A minibinder for an Actinoplanes anti-anti-sigma factor

The binder covers an exposed strand edge of an anti-anti-sigma factor from Actinoplanes, together with the adjoining loops and one side of a helix. This surface offers backbone groups for strand pairing and a mixture of aliphatic and charged side chains. All structures and binding outcomes described here are computed predictions, not measurements.

Target sequence: MASPSSPRTDSGGPARPASAAVRLRPLEITVLRHPLGVRLRGEVDLATVPRLEPVLELLLDAPGDVVVDLGGVTFLDVGGGRALARTALLLRPTGRQVHLRAASPFVCRVLFLLGWADLFVLPEPA

Starting binder, 90 residues: GIRVRVRALRPGEFILIIFYDPGSGEPEIVIFILNYDPNEPITDEDIEEIVEELIDGLRRNLPDIDEESIEEARRILRRRLRRLQEALRQ

Predicted complex (target, then binder):
């Protein structure tokens, strides 16, 4: 039996309903514990940041430093960087830090170029 | 177990907050963001499609999730999305 059952994409058939009436946005957020934080998967940009920000704000109400795991982040723009930077700035007066986990060299470079890298505890070099 | 909270934030947008507790008393929490067009009906087929996408997302974000919990999540998510479908008909 042929192993590939390539999914048949409906490239023009009129029988498909209008494209999905309910769509999953390309950002998934997992709340982390021990230590407190979030793991982000997907895109952190203008379209997704407004929903990430309320989650980040909940972290402000808890004690301790905050982890943001960026290992699943496939795209980050200036809006995404700003949201993370804002969280770090809001924690700073209480002596709390944001620790970035698993940020790619690209994400780290974006934060550096935007002038925000020093707001975070960045992942250790290998 | 699985618990699901749905919060409608504005027309055309809601979040699903999924709590997964494998028995520790300290649930894992995964949040999904969903958009819909309030000018289009949500069909039963749309519901089944998004439920499977959500299940895929749960497996992606909770790699140790057990299959009983997956089936529980599927049931709960389908029920919640059907409630949204009915609410939009009014």
């Amino acid at each position: 039996m042929a192993s590939p059952s390539s999914p048949r994409t409906d490239s023009g058939g009129p029988a498909r309903p209008a494209s999905a009436a309910v769509r999953l946005r390309p950002l998934e957020i997992t709340v982390l514990r021990h230590p407190l934080g979030v793991r982000l998967r997907g895109e952190v940009d203008l379209a997704t940041v407004p929903r990430l920000e309320p989650v980040l704000e909940l972290l402000l109400d808890a004690p301790g430093d905050v982890v943001v795991d960026l290992g699943g982040v496939t795209f980050l723009d200036v809006g995404g960087g700003r949201a993370l930077a804002r969280t770090a700035l809001l924690l700073r007066p209480t002596g709390r830090q944001v620790h970035l986990r698993a940020a790619s060299p690209f994400v780290c470079r974006v934060l550096f170029l935007l002038g925000w890298a020093d707001l975070f505890v960045l992942p250790e070099p290998a | 177990g699985i618990r699901v909270r749905v919060r409608a934030l504005r027309p055309g947008e809601f979040i699903l907050i999924i709590f997964y507790d494998p028995g520790s008393g300290e649930p894992e929490i995964v949040i999904f963001i969903l958009n819909y067009d309030p000018n289009e009906p949500i069909t039963d087929e749309d519901i089944e499609e998004i439920v499977e996408e959500l299940i895929d997302g749960l497996r992606r974000n909770l790699p140790d999730i057990d299959e009983e919990s997956i089936e529980e999540a599927r049931r709960i998510l389908r029920r919640r999305l059907r409630r949204l479908q009915e609410a939009l008909r009014q």

In the starting model, the binder's third strand and the loop after it pair with the target backbone from Ala21 to Val31. The binder's first helix lies over target Val22, Leu24 and Glu28, while its second strand and the preceding loop face target Arg51. Each variant is made from the template, meaning the best design up to that point, and is compared with it.

1. E53Q changes Glu53 in the binder's first helix, a residue that only grazes target Leu24. The substitution is predicted to improve binding and enters the template. Gln53 stays just as marginal to Leu24, but binder Arg60 no longer sits near the like charge of target Arg41. Relief of that repulsion may contribute, although the contacts at position 53 itself do not explain the gain.

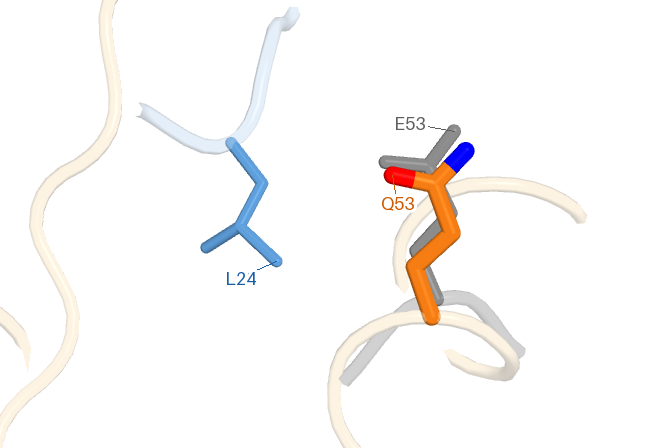
E53Q beside target Leu24, with the old side chain in gray, the new one in orange and the target in blue. The close-ups each come from a single predicted structure, whose polar contacts are dashed; the description keeps to bonds found in a majority of the models.

2. I29T alters the binder's third strand, where Ile29 forms a backbone hydrogen bond with target Val31 and rests against it. The variant ranks worse and is set aside. Thr29 keeps both contacts, while binder Glu26 loses its hydrogen bond to target His34. Threonine retains the branched shape that suits a strand, but it is smaller and more polar, which probably makes it a poorer partner for valine.

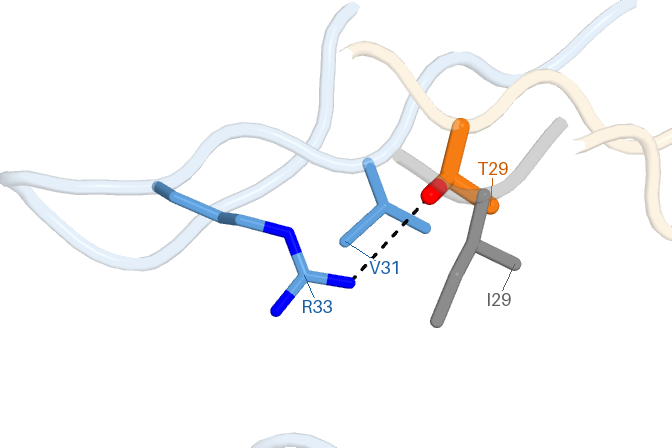
I29T with target Val31 and Arg33.

3. I50Q replaces Ile50, which reaches from the binder's first helix to target Val22, Arg23 and Leu24. The modelled interaction gets much weaker, so isoleucine stays. Gln50 still meets Val22 and Arg23 but loses Leu24. Farther along the helix, binder Asn61 loses a hydrogen bond to target Arg41, and binder Arg60 comes near that arginine again. A plausible cause is that a long polar side chain fits poorly on this aliphatic patch and disturbs the seating of the helix.

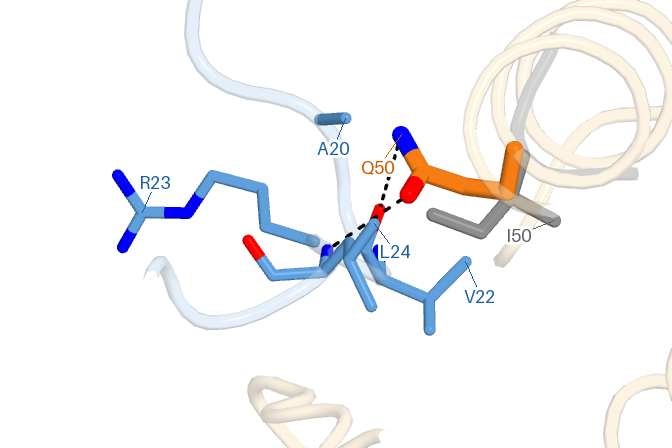
I50Q with target Ala20, Val22, Arg23 and Leu24.

4. I31F falls in the third strand, where binder Ile31 pairs with the backbone of target Ile29 and leans on target Val55. It is predicted to impair binding severely and is dropped. Phe31 preserves both interactions and adds packing against target Ile29, so the contacts alone do not account for the loss. The space between the target's strand and helix may be too tight to hold a rigid aromatic ring without strain.

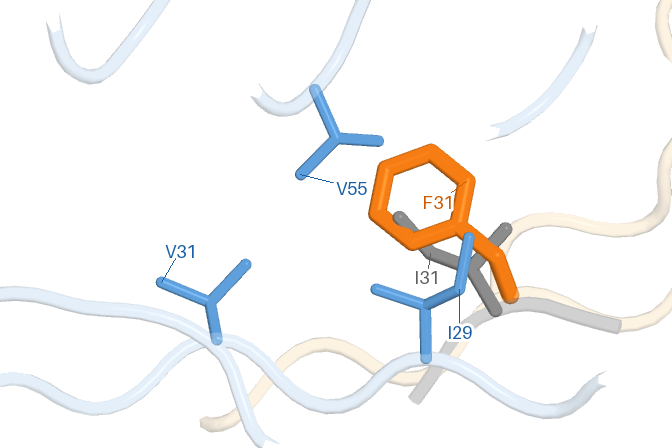
I31F among target Ile29, Val31 and Val55.

5. N61Y exchanges Asn61 of the binder's first helix, which hydrogen-bonds to target Glu28, Thr30 and Arg41 and makes a backbone hydrogen bond with Arg39. This variant ranks far worse, and the template is unchanged. Its pose is too uncertain for Tyr61 to be assigned contacts. A compact amide can both donate and accept hydrogen bonds at short range, and the much larger tyrosine probably cannot reproduce that network.

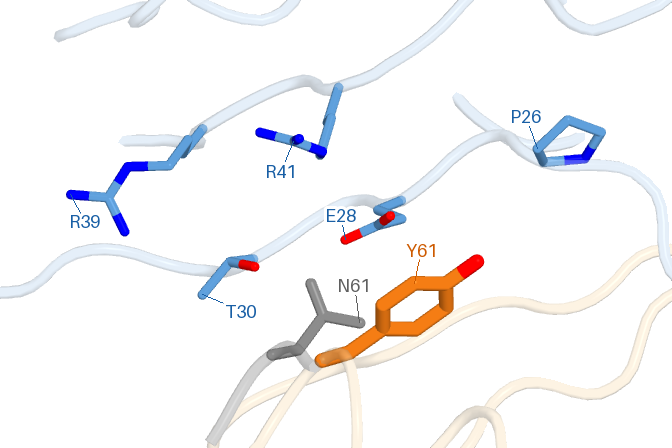
N61Y with target Pro26, Glu28, Thr30, Arg39 and Arg41.

6. E26L lies in the binder loop before the third strand, where Glu26 rests on target Arg33, forms a salt bridge with it and hydrogen-bonds to His34. The substitution is predicted to be deleterious and is not kept. Leu26 makes only glancing contact with Arg33, and new packing between binder Ile15 and target Arg51 does not compensate. A hydrophobic side chain seems ill suited to this polar end of the site.

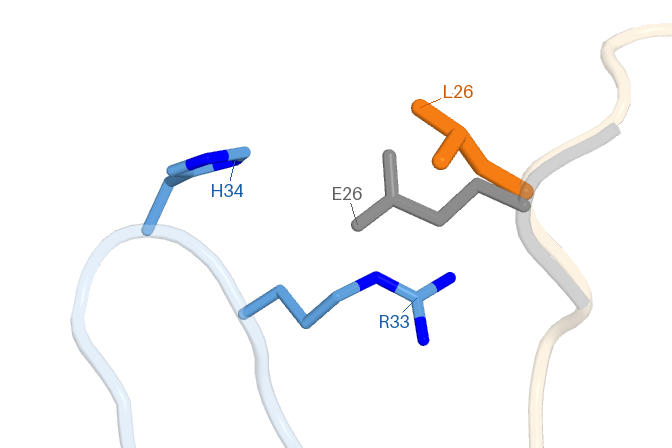
E26L next to target Arg33 and His34.

7. E13Q removes the charge from Glu13, a second-strand binder residue that lies against target Arg51 and forms a salt bridge with it. The modelled interaction weakens, and Glu13 is retained. Gln13 only brushes target Ala47 and Arg51, and binder Asn35 loses its hydrogen bond to target Arg25. Binder Asp46 and Leu54 gain contact with target Val22 and Leu24, respectively. Since glutamine is nearly the same size as glutamate, the missing charge is the likely cause.

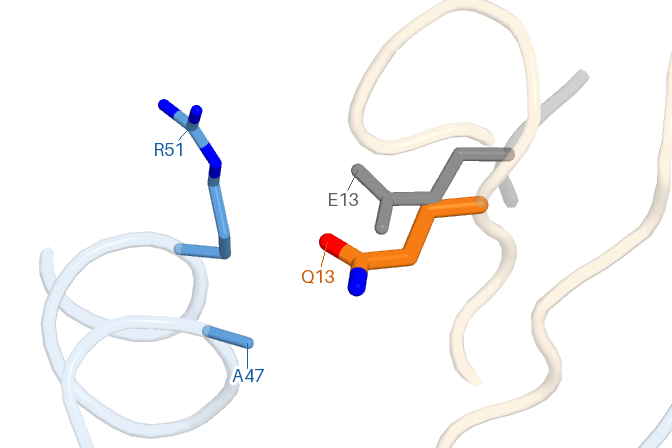
E13Q with target Ala47 and Arg51.

8. N35D changes Asn35 in the binder's third strand, which pairs with the backbone of target Arg23 and both touches and hydrogen-bonds to Arg25. It is predicted to be beneficial and joins E53Q in the template. Asp35 keeps the backbone pairing and forms a salt bridge with Arg25. Elsewhere, binder Ile15 and Leu54 settle against target Arg51 and Leu24, respectively, while binder Ile33 loses target Leu27. The gain probably comes from giving the arginine an opposite charge with almost no change in shape.

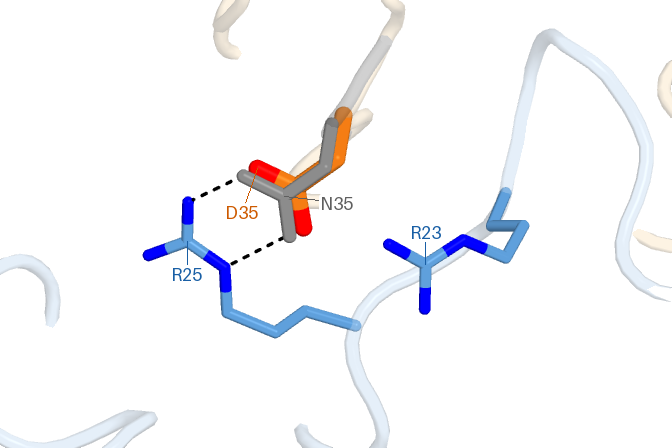
N35D beside target Arg23 and Arg25.

9. E13P replaces binder Glu13, which in this template forms salt bridges with target Arg25 and Arg51 and lies against the latter. The variant ranks worse and is discarded. Pro13 still touches Arg51 but can make neither salt bridge. Binder Ile33 regains target Leu27 and binder Arg10 is no longer near Arg51, yet neither change offsets the loss. As with glutamine, removal of the acid is the simplest explanation, and proline may also strain the strand.

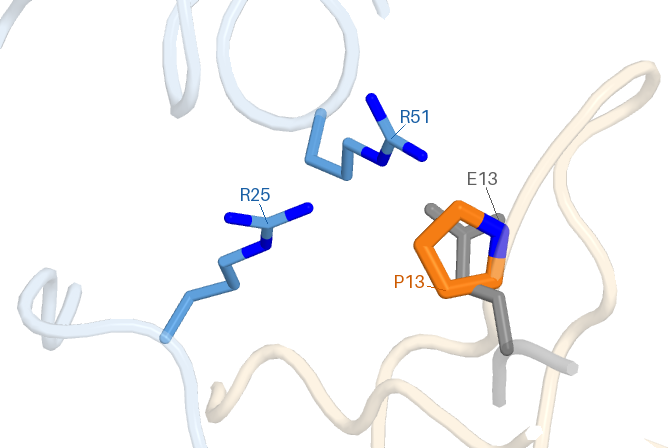
E13P with target Arg25 and Arg51.

10. R10E reverses the charge of binder Arg10, a loop residue close to the positive charges of target Arg25 and Arg51. The modelled interaction gets stronger, and the template becomes R10E/N35D/E53Q. Glu10 forms a salt bridge with Arg51, and no contacts change elsewhere. The likely benefit is twofold, since a single substitution removes a repulsion and puts an attraction in its place.

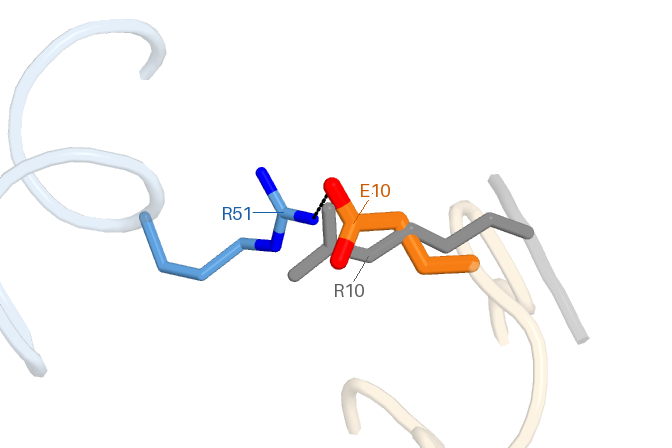
R10E facing target Arg51.

11. E10K puts lysine in place of binder Glu10, now a salt-bridge partner of target Arg51. It is predicted to impair binding, so glutamate remains. Lys10 brings a positive charge back beside Arg51, and added contact between binder Phe32 and target Leu24 does not make up for it. Both basic residues rank below glutamate here, which points to charge as the deciding property.

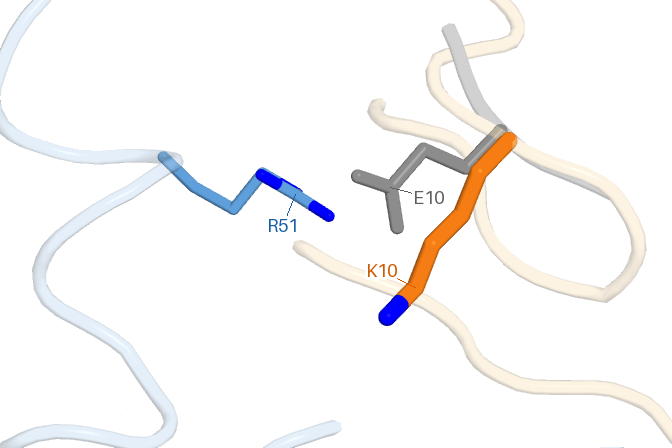
E10K facing target Arg51.

12. I50T shortens binder Ile50, the helix residue covering target Val22, Arg23 and Leu24. The substitution is predicted to be neutral and is not adopted. Thr50 retains only Val22, and binder Asp37 loses its backbone bond to target Ala21. In exchange, binder Glu13, Asp46 and Gln53 gain packing with target Arg25, Ala21 and Leu24, respectively. Threonine and glutamine both give up Leu24, so that loss alone cannot explain I50Q. A compact, branched side chain may be what lets neighbouring residues compensate.

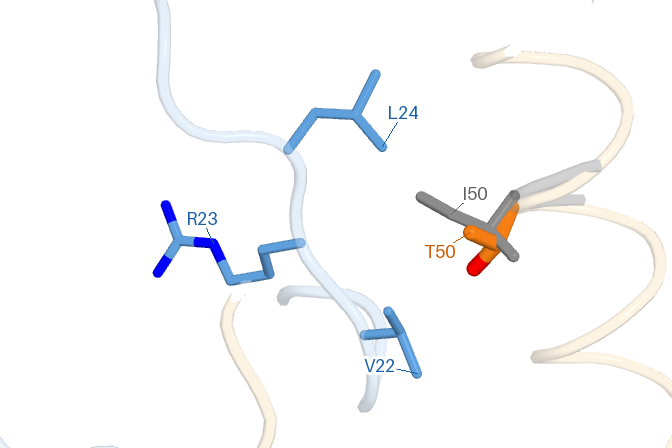
I50T with target Val22, Arg23 and Leu24.

13. F32L swaps out Phe32, a third-strand binder residue lying against target Glu28. The variant ranks about level with the template, which keeps phenylalanine. Leu32 makes the same contact, though binder Leu54 loses its packing with target Leu24. The aromatic ring appears dispensable when another sizeable nonpolar side chain covers the spot.

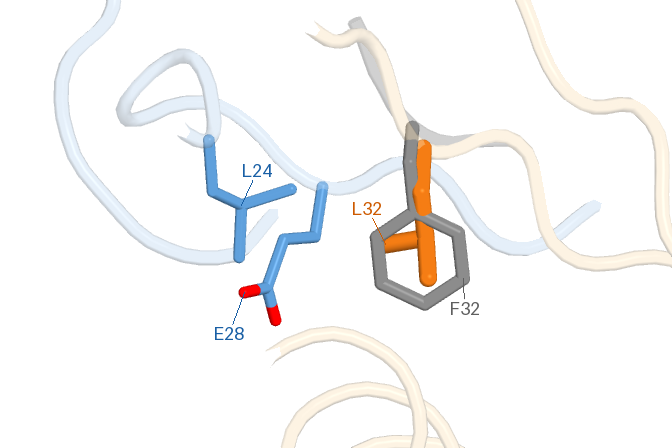
F32L with target Leu24 and Glu28.

14. F14A trims Phe14 in the binder's second strand, which has no consistent contact with the target. Predicted binding is essentially unchanged, and the substitution is left out. Ala14 likewise has no steady partner, and binder Ile42 loses contact with target Val22. The position seems to matter little to the interface, although this does not establish whether the binder's own fold needs the ring.

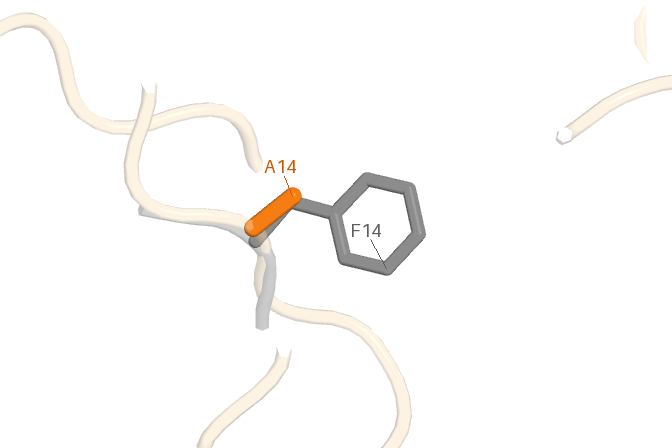
F14A, with no target residue near enough to be drawn.

15. E26N changes the binder's loop residue Glu26, which now touches target Arg33 and hydrogen-bonds to His34, without the earlier salt bridge. The modelled interaction holds about steady, and the template stands. Asn26 only skims Arg33 and lacks the bond to His34. Leucine loses these contacts too, so polarity may matter more here than any particular bond. The two substitutions are made on different templates, however, and only leucine displaces a salt bridge.

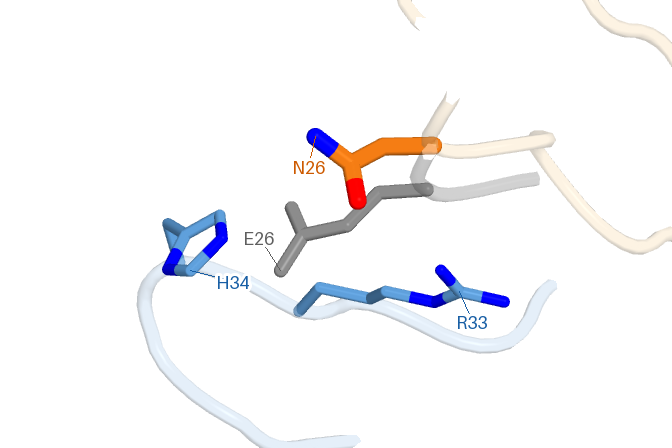
E26N next to target Arg33 and His34.

16. Q53E restores the starting residue at binder position 53, where glutamine makes marginal contact with target Leu24. The reversal is predicted to be neutral, and Gln53 stays. Glu53 is equally peripheral, while binder Phe32 gains target Leu24 and binder Asp37 loses its backbone bond to target Ala21. The earlier advantage of glutamine does not recur, suggesting that it depends on the rest of the sequence.

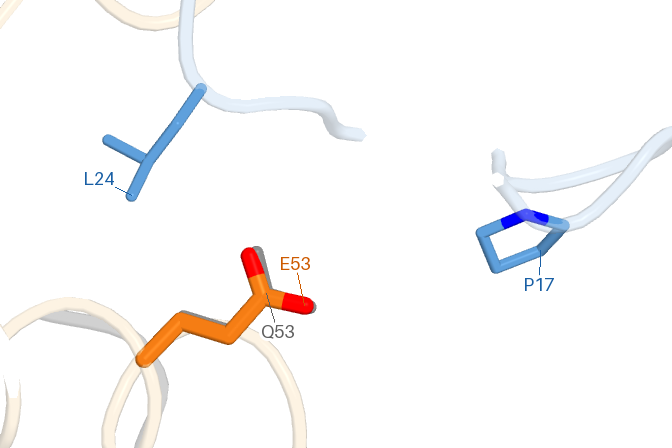
Q53E with target Pro17 and Leu24.

17. E40L alters Glu40, a binder loop residue that scarcely reaches target Ala21. The variant ranks about the same and is not carried forward. Leu40 does pack against Ala21, with no other contacts changing. An alanine at the edge of the site probably offers too little surface for the added contact to count.

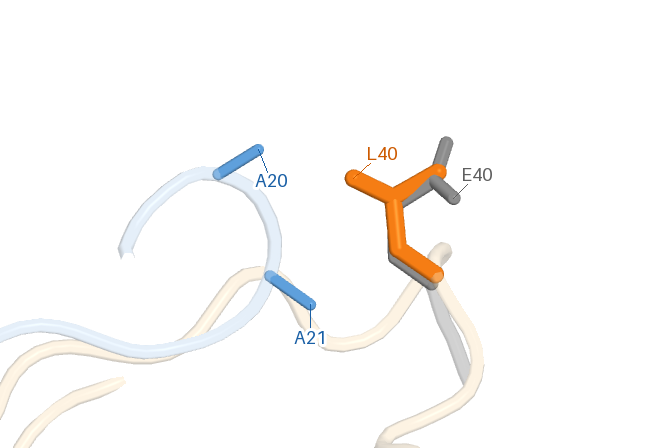
E40L near target Ala20 and Ala21, with the old binder superimposed on the new pose.

18. L54Y enlarges Leu54 of the binder's first helix, which sits against target Leu24. The substitution is predicted to be deleterious, and leucine is kept. Tyr54 hardly meets Leu24, and binder Glu13 loses its packing with target Arg51, although binder Asp35 gains a salt bridge to target Arg23. The long, flat side chain probably cannot settle where leucine does and may shift the binder on the target.

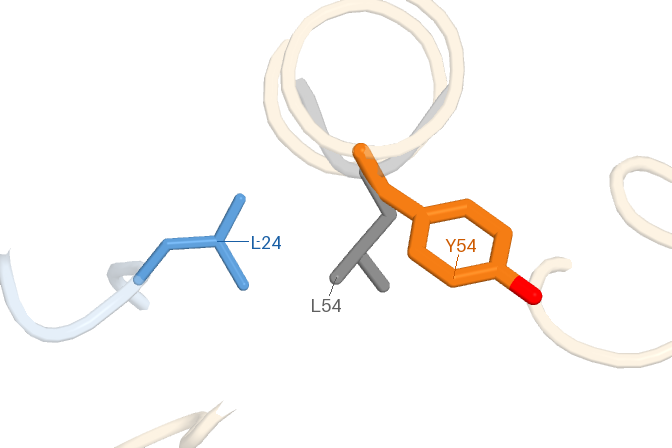
L54Y beside target Leu24.

The best design is R10E/N35D/E53Q, which ranks far better than the starting binder and has a confidently predicted interface.

Final sequence: GIRVRVRALEPGEFILIIFYDPGSGEPEIVIFILDYDPNEPITDEDIEEIVEQLIDGLRRNLPDIDEESIEEARRILRRRLRRLQEALRQ

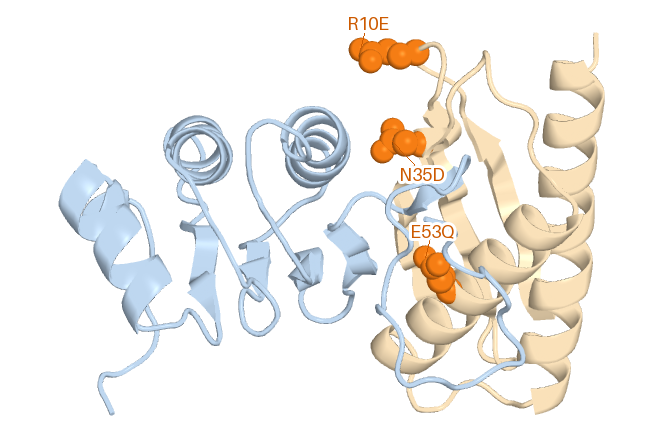
The final complex, with the target in pale blue, the binder in pale orange and the side chains of R10E/N35D/E53Q as orange spheres.

The predictions favor a binder that pairs with the target's strand edge through the backbone of positions 29, 31, 33, 35 and 37, and that presents acids to target Arg25 and Arg51. Binder Glu10, Glu13 and Asp35 supply those charges. A basic residue at 10 ranks worse, as do the uncharged alternatives seen at 13 and 35.

For packing, the models favor branched aliphatic side chains on the binder: isoleucine at 29 and 31, leucine at 54, and isoleucine at 50, where threonine is tolerated. They also favor keeping binder Asn61 for its hydrogen bonds around target Glu28 and Thr30, and a polar residue at 26 beside target Arg33. The largest predicted penalties come from aromatic bulk at 31 or 61 and glutamine at 50, followed by threonine at 29, leucine at 26 and tyrosine at 54. In the final background, binder positions 14, 32, 40 and 53 accept the substitutions tried with little predicted effect.